# Side-chain swaps in a nanobody against a nucleotidyltransferase

The target is a nucleotidyltransferase, or one domain of it: MKLSKEDIQKIKTVLELSPVDKAYIFGSYARGDADMDSDIDILLELDYSQHIGLAFVKIKNDLEDILKKPVDLLTEKSISKHISSFIKSDKKLIYER

The starting nanobody, numbered sequentially like the target, is: QVQLQESGGGLVQAGSSLRLACAATGSSGIILITGWYRQAPGKQRGMVAIIIGRSNIFYADSVKGRFTISRDNAKNTVYLQMNSLKPEDTATYYCHALVLSVDDIGVTEYDYWGQGTQVTVSS

Structure prediction before any mutation:
Amino acid sequence: MKLSKEDIQKIKTVLELSPVDKAYIFGSYARGDADMDSDIDILLELDYSQHIGLAFVKIKNDLEDILKKPVDLLTEKSISKHISSFIKSDKKLIYER
Amino acid sequence: QVQLQESGGGLVQAGSSLRLACAATGSSGIILITGWYRQAPGKQRGMVAIIIGRSNIFYADSVKGRFTISRDNAKNTVYLQMNSLKPEDTATYYCHALVLSVDDIGVTEYDYWGQGTQVTVSS
């Protein structure tokens, strides 16, 4: 199971209003082997030139509301520090500002 | 602000199993990554198994098929089931959590580590 074009457009609509430079999907939805119990895994490159504050929590909540599915929301900065190559080959760009 | 306490290490013979546990206590944040790293003497600390977000699990190639990471959210505890242990698995095993703290100033990432538990596998 993959994200539909409609789902990707919903994600873009939320992210356009947010301090986000880029977004990727990874995990089962990026590989195409997700099932109906799978979380949607999203990796953000945040625009740290803006005040992020509670925007991260708002982005997560808004994405879950519009997609009607649980979302695991991560930052590229945090994973590149700890998980060098494991996600690089799986991730797919879905939004760029 | 988060404290991690490992348990379950010990001395075992090759082919045996062990189960490590890591109990988390302390104040809240968004846990982005949690898992297990290990360090043998003279080596760099390396990833063994991690959970990213709620459900993305990654293993080091050297432990795939032998080790299983799991989480009990009700107990705030992460487990590492280690089967078919080899002498090469001998190391100090560390629990890790990457916690995202969000406030009105910004977003800060904190790394928390346990003190480590020794696993020794004899041939």

All structures and binding outcomes here are computed predictions, not experimental measurements.

Mutant 1. The predicted affinity of the CDR3 swap Asp104Tyr comes out even with that of the reference, the best design so far, which here is the starting nanobody. Asp104 forms a backbone hydrogen bond with target His51, whereas tyrosine only grazes target Gly53. Binder His96 also leaves target His82. Neither lost contact seems essential, and the reference stands.

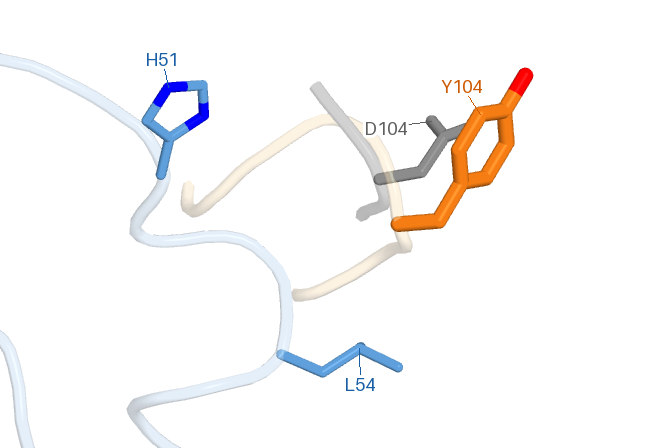
Asp104Tyr beside target His51 and Leu54, with the old side chain gray, the new one orange and target residues blue. In every panel, a dashed line is a polar contact in that particular model; a bond that most other predictions lack is treated as absent in the text.

Mutant 2. With Asn56His in CDR2, modelled binding appears diminished, and the swap is dropped. Asn56 hydrogen-bonds to Asp41 on a target strand. The bulkier histidine ring may be unable to reproduce that geometry, but the mutant cannot be docked reliably enough to tell.

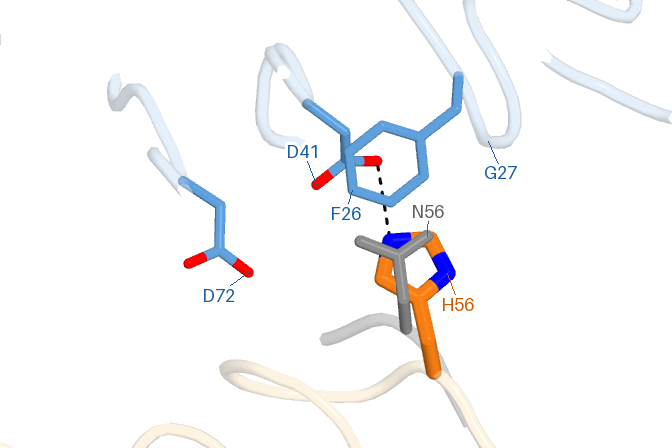
Asn56His with target Phe26, Gly27, Asp41 and Asp72.

Mutant 3. The interaction made by Gly53Leu, in CDR2, is predicted to gain strength, and this mutant becomes the reference. Glycine only brushes target Asp72, while leucine lies against target Phe26, Asp41, Asp72, Leu73 and Leu74. Filling this partly hydrophobic, mostly strand-lined site evidently outweighs the losses: binder Arg54 gives up its contact with target Pro70 and its backbone hydrogen bond to Asp72, and binder His96 leaves target His82.

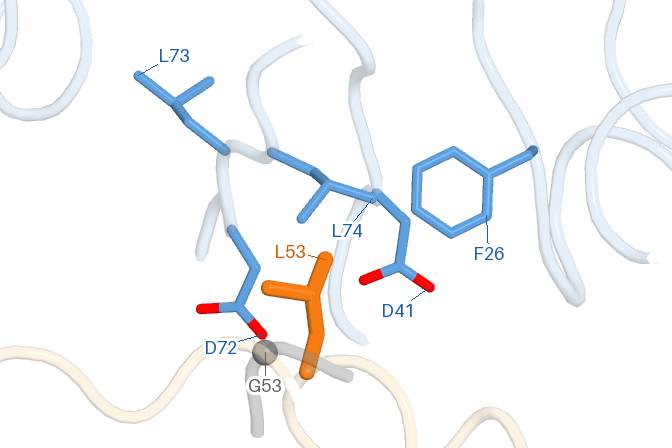
Gly53Leu with target Phe26, Asp41, Asp72, Leu73 and Leu74.

Mutant 4. Val102Pro, in CDR3, gives a far weaker predicted binder than the reference and is discarded. Valine rests on Leu54 and Phe56 of a target helix, and no dependable binding mode emerges for proline. Its ring restricts the backbone, which may be costly in this version of the nanobody, though no contacts are available to confirm this.

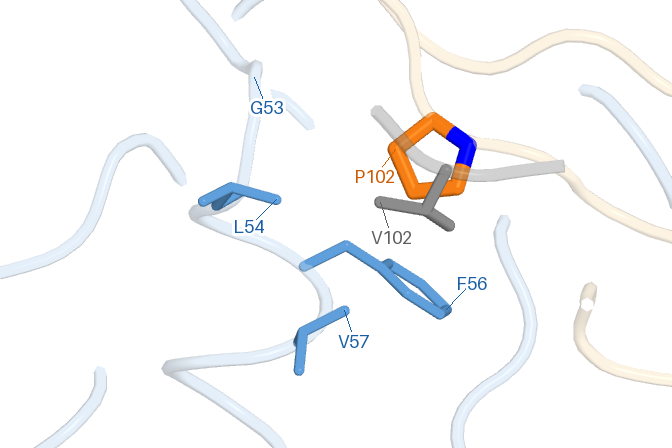
Val102Pro with target Gly53, Leu54, Phe56 and Val57.

Mutant 5. Leu53Phe shifts computed binding unfavorably, so leucine stays. Leucine fits between target Phe26 and the strand running from Asp72 to Leu74, whereas the placement of the phenylalanine mutant is uncertain. Both side chains are hydrophobic, which suggests that the aromatic ring is too large or too rigid for the site.

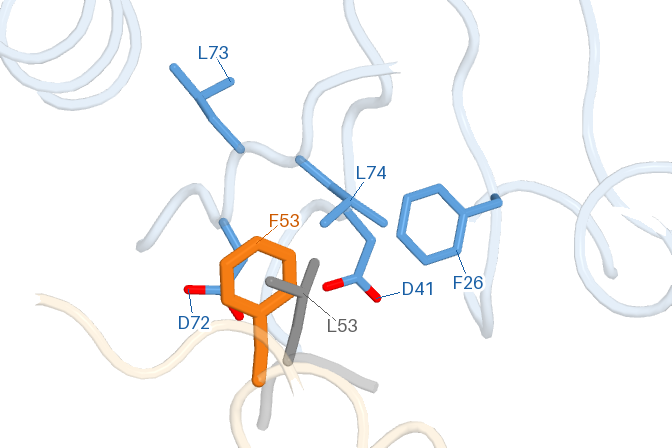
Leu53Phe with target Phe26, Asp41, Asp72, Leu73 and Leu74.

Mutant 6. Incorporating Gly106Gln in CDR3 is expected to boost affinity, and the swap is kept. Both residues merely skim target Gly53, but the surrounding loop changes its grip. Binder Asp103 and Ile105 gain backbone-to-backbone hydrogen bonds with target Leu54 and Gly53, respectively, while binder Asp104 loses its bond to target His51. Replacing flexible glycine may favor a loop shape that pairs with the target's main chain.

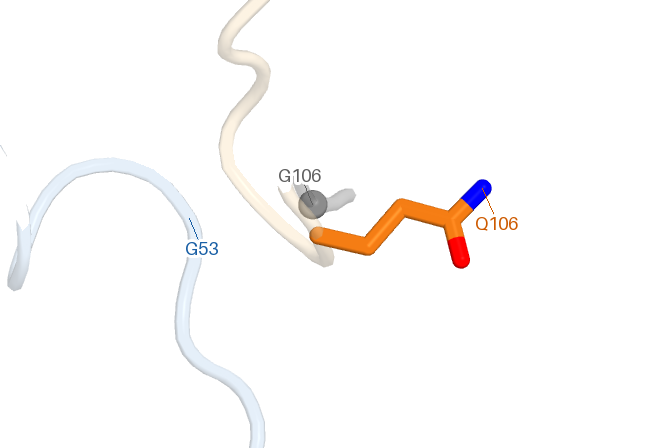
Gly106Gln beside target Gly53.

Mutant 7. The computed affinity of Asp103Gly, also in CDR3, comes out ahead, making this the new reference. Aspartate's backbone bond with target Leu54 gives way to light contact with target Gly53 and Leu54. Binder Val102 also leaves Leu54, and binder Ile105 loses its backbone bond with Gly53. These losses do not explain the gain; added backbone freedom or removal of a charge might.

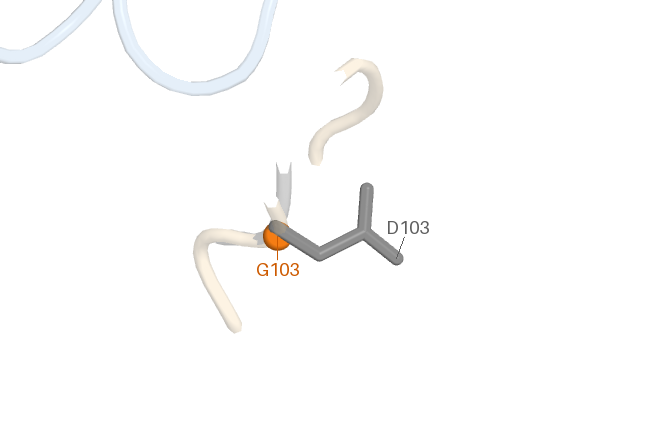
Asp103Gly, with no target residue near enough to be drawn.

Mutant 8. In the presence of Leu98Pro in CDR3, predicted binding is greatly diminished, and the reference is retained. Leucine sits against target Ser78, whereas proline scarcely reaches Ser78 and Ile83. Further along the loop, binder Val102 loses target Gly53, Ile105 loses a backbone bond with target Ile52, and Val107 loses target Phe56. Such widespread loss suggests that proline distorts the base of CDR3.

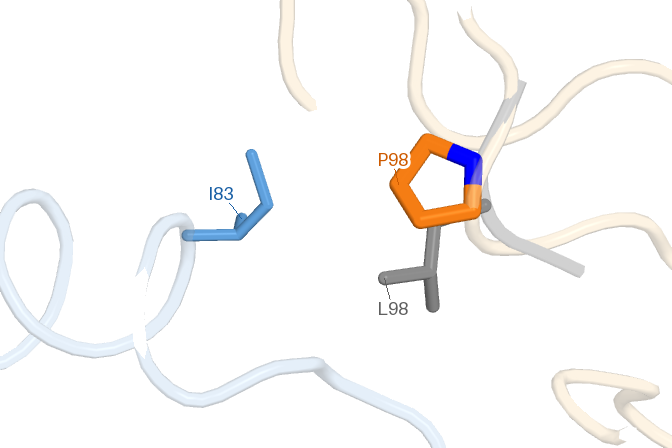
Leu98Pro with target Ile83, the old binder superimposed on the new pose.

Mutant 9. With Tyr59Arg in CDR2, the modelled interaction loses strength, and the swap is set aside. Tyrosine has only a glancing contact with target Phe86, and arginine finds no lasting partner. Binder Ile33 also slips off target Leu74. The effect may be indirect, with tyrosine helping to support the nanobody's binding surface.

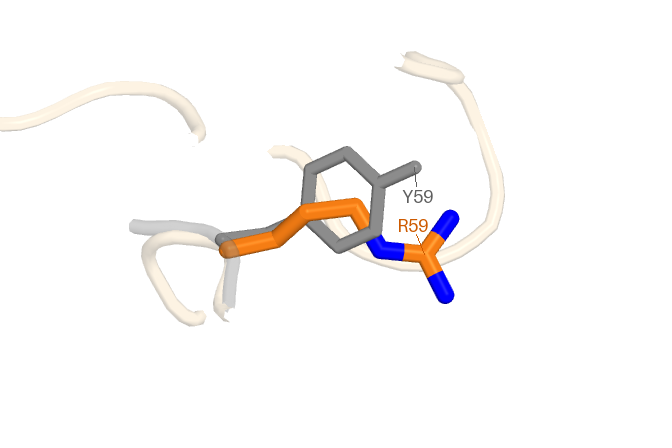
Tyr59Arg, with no target residue within drawing range.

Mutant 10. Leu53Val yields a much weaker predicted binder and is not adopted. Valine retains target Asp72 but loses Phe26, Asp41, Leu73 and Leu74. Binder Asn56 leaves target Phe26, and binder Val107 trades target Phe56 for Gly53. New contacts from binder Val102 to target Leu54 and Val57 do not compensate. Valine appears too short for a site that leucine fills and phenylalanine may crowd.

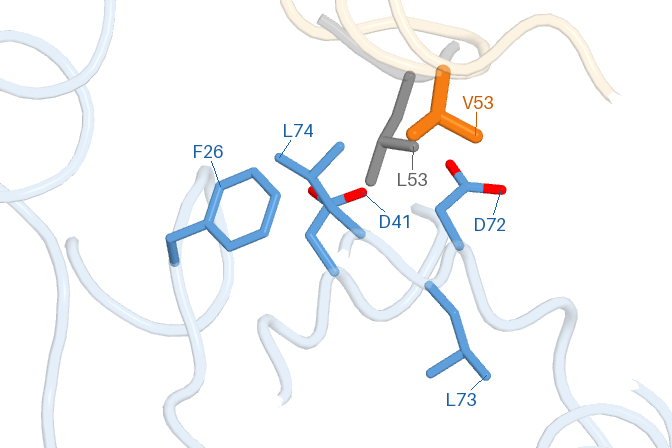
Leu53Val with target Phe26, Asp41, Asp72, Leu73 and Leu74.

Mutant 11. Leu53Gly, together with Ser101Arg and Ile105Tyr in CDR3, shifts predicted binding very unfavorably, so the set is rejected. Glycine vacates the leucine site, and binder Ile52 and Asn56 lose target Phe26, although binder Arg54 regains its backbone bond to target Asp72. Neither residue at 101 engages the target steadily. Tyr105 keeps isoleucine's contact with target His51 but not its backbone bond with target Ile52. The swaps are not separated here, but mutants 3 and 10 make the loss of leucine the likeliest cause.

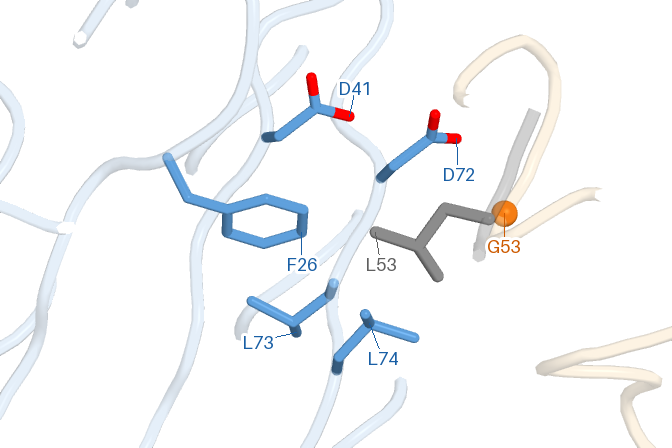
Leu53Gly with target Phe26, Asp41, Asp72, Leu73 and Leu74.

Mutant 12. Incorporating Asp104Ser is not expected to alter affinity appreciably, and the reference is unchanged. In this background, aspartate and serine make the same backbone-to-backbone hydrogen bond with target Leu54. Together with the earlier tolerance of tyrosine, this suggests that the side chain at 104 matters little.

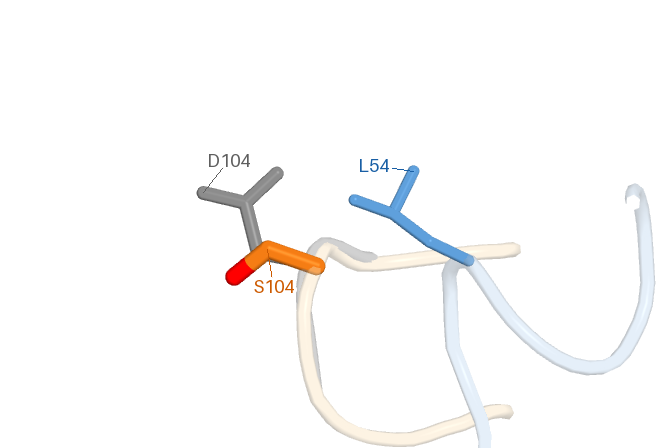
Asp104Ser beside target Leu54.

Mutant 13. Leu32Gln in CDR1, combined with Ile105Tyr and Val107Leu in CDR3, comes out ahead in predicted affinity, and all three are carried forward. Gln32 preserves leucine's contact with target Leu74 and adds hydrogen bonds to the backbone of target Leu73 and Thr75. It also rests against and hydrogen-bonds to target Ser78, so its amide seems well suited to this polar strand edge. Tyr105 again keeps target His51 without the backbone bond to target Ile52, and Leu107, like valine, covers target Ile52 and Phe56. Binder Ile30 gains target Phe56, and Val102 gains target Leu54 and Val57, while binder Ile33 loses target Leu74 and Glu109 loses a hydrogen bond to target Thr75. No single swap can be credited with the gain.

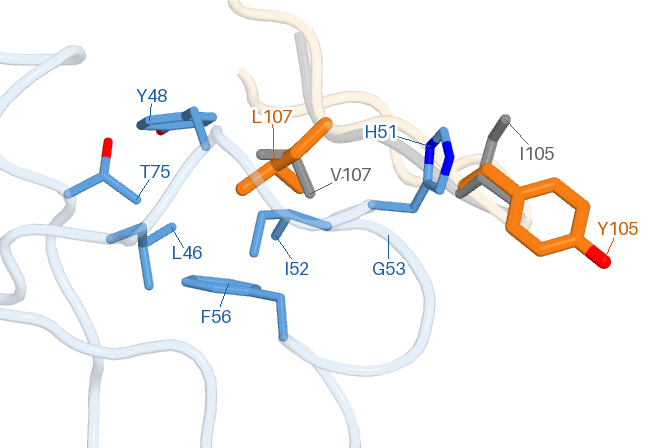
Val107Leu and Ile105Tyr with target Leu46, Tyr48, His51, Ile52, Gly53, Phe56 and Thr75.

Mutant 14. With Glu109Pro in CDR3, modelled binding appears essentially unaffected, so glutamate remains. Its salt bridge with target Lys77 is replaced by proline's contact with target Ser78. Binder Arg54 settles against target Asp72, and target Ile87 passes from binder Ile52 to Phe58. The salt bridge seems dispensable, perhaps because the new packing offsets it.

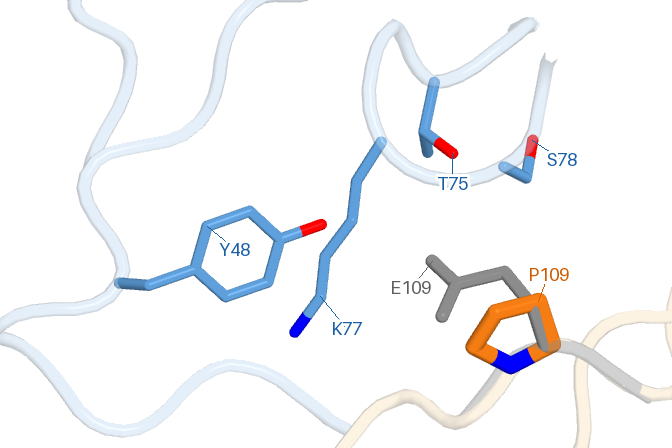
Glu109Pro with target Tyr48, Thr75, Lys77 and Ser78.

Mutant 15. With Ile33His in CDR1, Ile52Val in CDR2 and Val102Pro, the predicted interaction keeps roughly the strength of the reference, which stays in place. His33 retains target Ile83 and adds a hydrogen bond to the backbone of target Ser78. Val52 keeps target Phe26 and Leu74 but cedes Ile87 to binder Phe58. Pro102 holds target Gly53 and Val57 but loses Leu54. Binder Tyr37 reaches target His82, and Glu109 exchanges its salt bridge for a bond to the Ser78 backbone. The cost of proline in mutant 4 thus seems to depend on context, and either the remodelled CDR3 or the companion swaps could account for the difference.

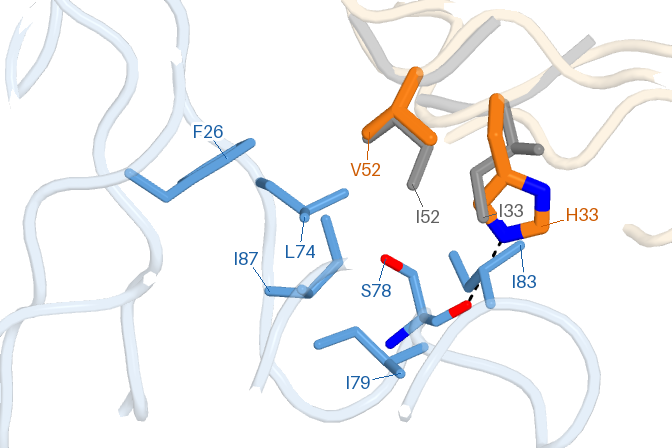
Ile52Val and Ile33His with target Phe26, Leu74, Ser78, Ile79, Ile83 and Ile87.

Mutant 16. Leu107Ser makes a far weaker binder in the predictions and is discarded. Leucine covers target Ile52 and Phe56, whereas the small, polar serine only brushes target Ile52 and Gly53. Binder Val102 and Gly103 lose their contact and backbone bond, respectively, with target Leu54, and Gln32 loses its bond to target Thr75. A hydrophobic side chain at 107 appears to anchor the loop.

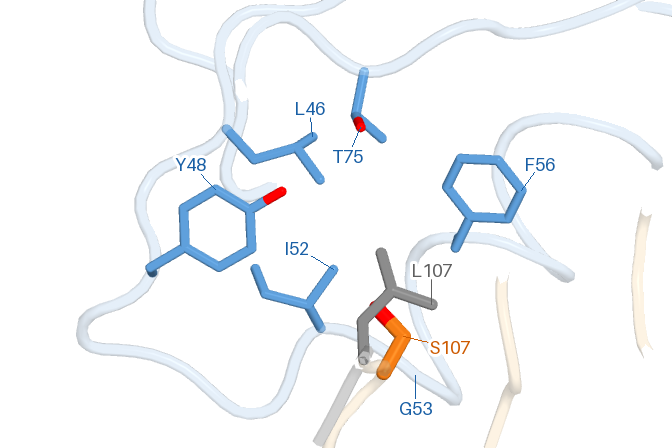
Leu107Ser with target Leu46, Tyr48, Ile52, Gly53, Phe56 and Thr75.

Mutant 17. Phe58Tyr in CDR2, with Gln106Gly and Glu109Pro, shifts computed binding unfavorably, and none is kept. Tyr58 retains target Phe86 and takes over target Ile87 from binder Ile52. Residue 106 still only skims target Gly53, and Pro109 again trades the Lys77 salt bridge for target Ser78, against which binder Gln32 no longer packs. Glu109Pro alone is neutral, and Gly106Gln was favorable, so the return to glycine is a plausible cause, though Phe58Tyr is untested on its own.

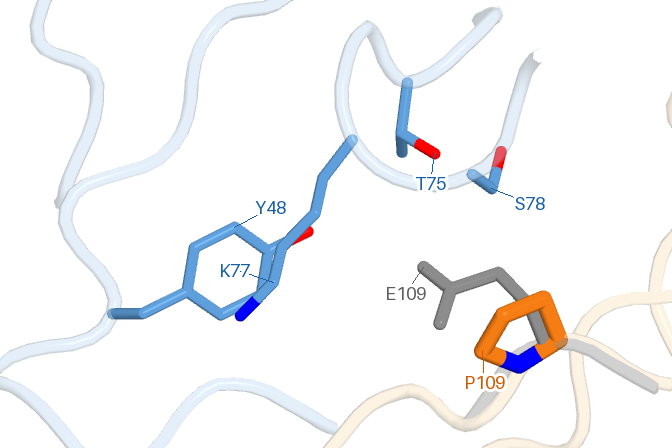
Glu109Pro with target Tyr48, Thr75, Lys77 and Ser78.

Mutant 18. Incorporating Leu107Met is predicted to leave affinity about the same, and leucine is retained. Methionine covers target Ile52 and Phe56 as leucine does, although binder Val102 loses target Leu54 and Val57. Hydrophobic character seems to count for more at 107 than exact shape.

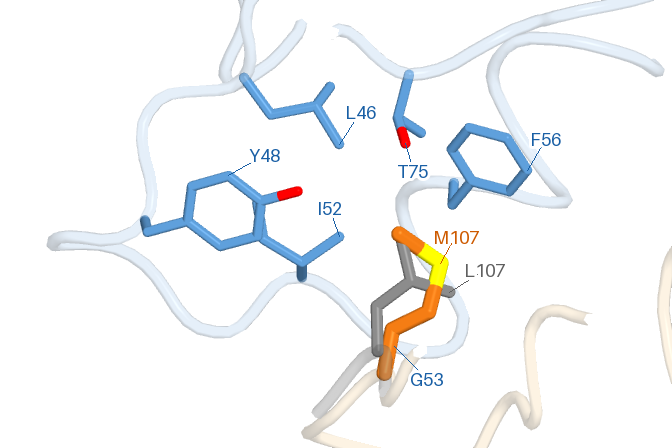
Leu107Met with target Leu46, Tyr48, Ile52, Gly53, Phe56 and Thr75.

The best design overall is mutant 13, which carries Leu32Gln, Gly53Leu, Asp103Gly, Ile105Tyr, Gly106Gln and Val107Leu. It is predicted to bind far better than the starting nanobody, and its interface is modelled with confidence.

Its sequence is: QVQLQESGGGLVQAGSSLRLACAATGSSGIIQITGWYRQAPGKQRGMVAIIILRSNIFYADSVKGRFTISRDNAKNTVYLQMNSLKPEDTATYYCHALVLSVGDYQLTEYDYWGQGTQVTVSS

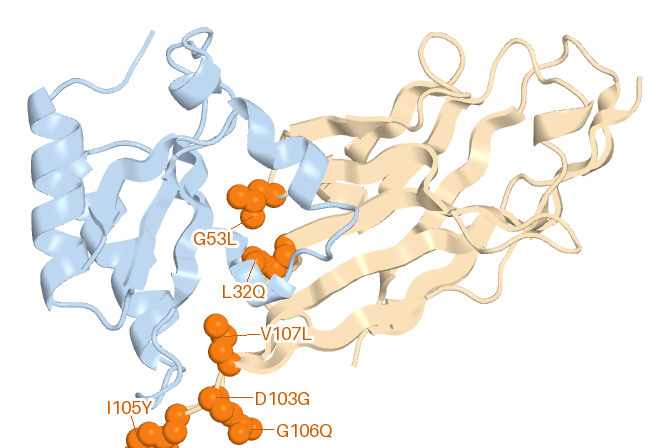
The final complex, with the target pale blue, the binder pale orange and side chains that differ from the start as orange spheres.

The predictions favor a binder with two hydrophobic anchors. Position 53 calls for leucine, fitted between target Phe26 and the Asp72 to Leu74 strand; glycine, valine and phenylalanine all fare worse. Position 107 calls for a nonpolar side chain, such as leucine or methionine, over target Ile52 and Phe56. Around these, binder Ile30 and Leu100 cover target Phe56, Ile33 and Ile50 cover target Ile83, and Met47 and Phe58 cover target Phe86.

The favored polar contacts are binder Asn56 with target Asp41, binder Arg54 in salt bridges with target Asp39 and Asp72, and binder Gln32 along the target's strand edge, although the last two are not tested in isolation. In CDR3, the models prefer glycine at 103 and glutamine at 106, probably for their effect on loop shape, while 104 and 109 tolerate change. They disfavor serine at 107, histidine at 56, arginine at 59 and proline at 98, and they accept proline at 102 only alongside other changes.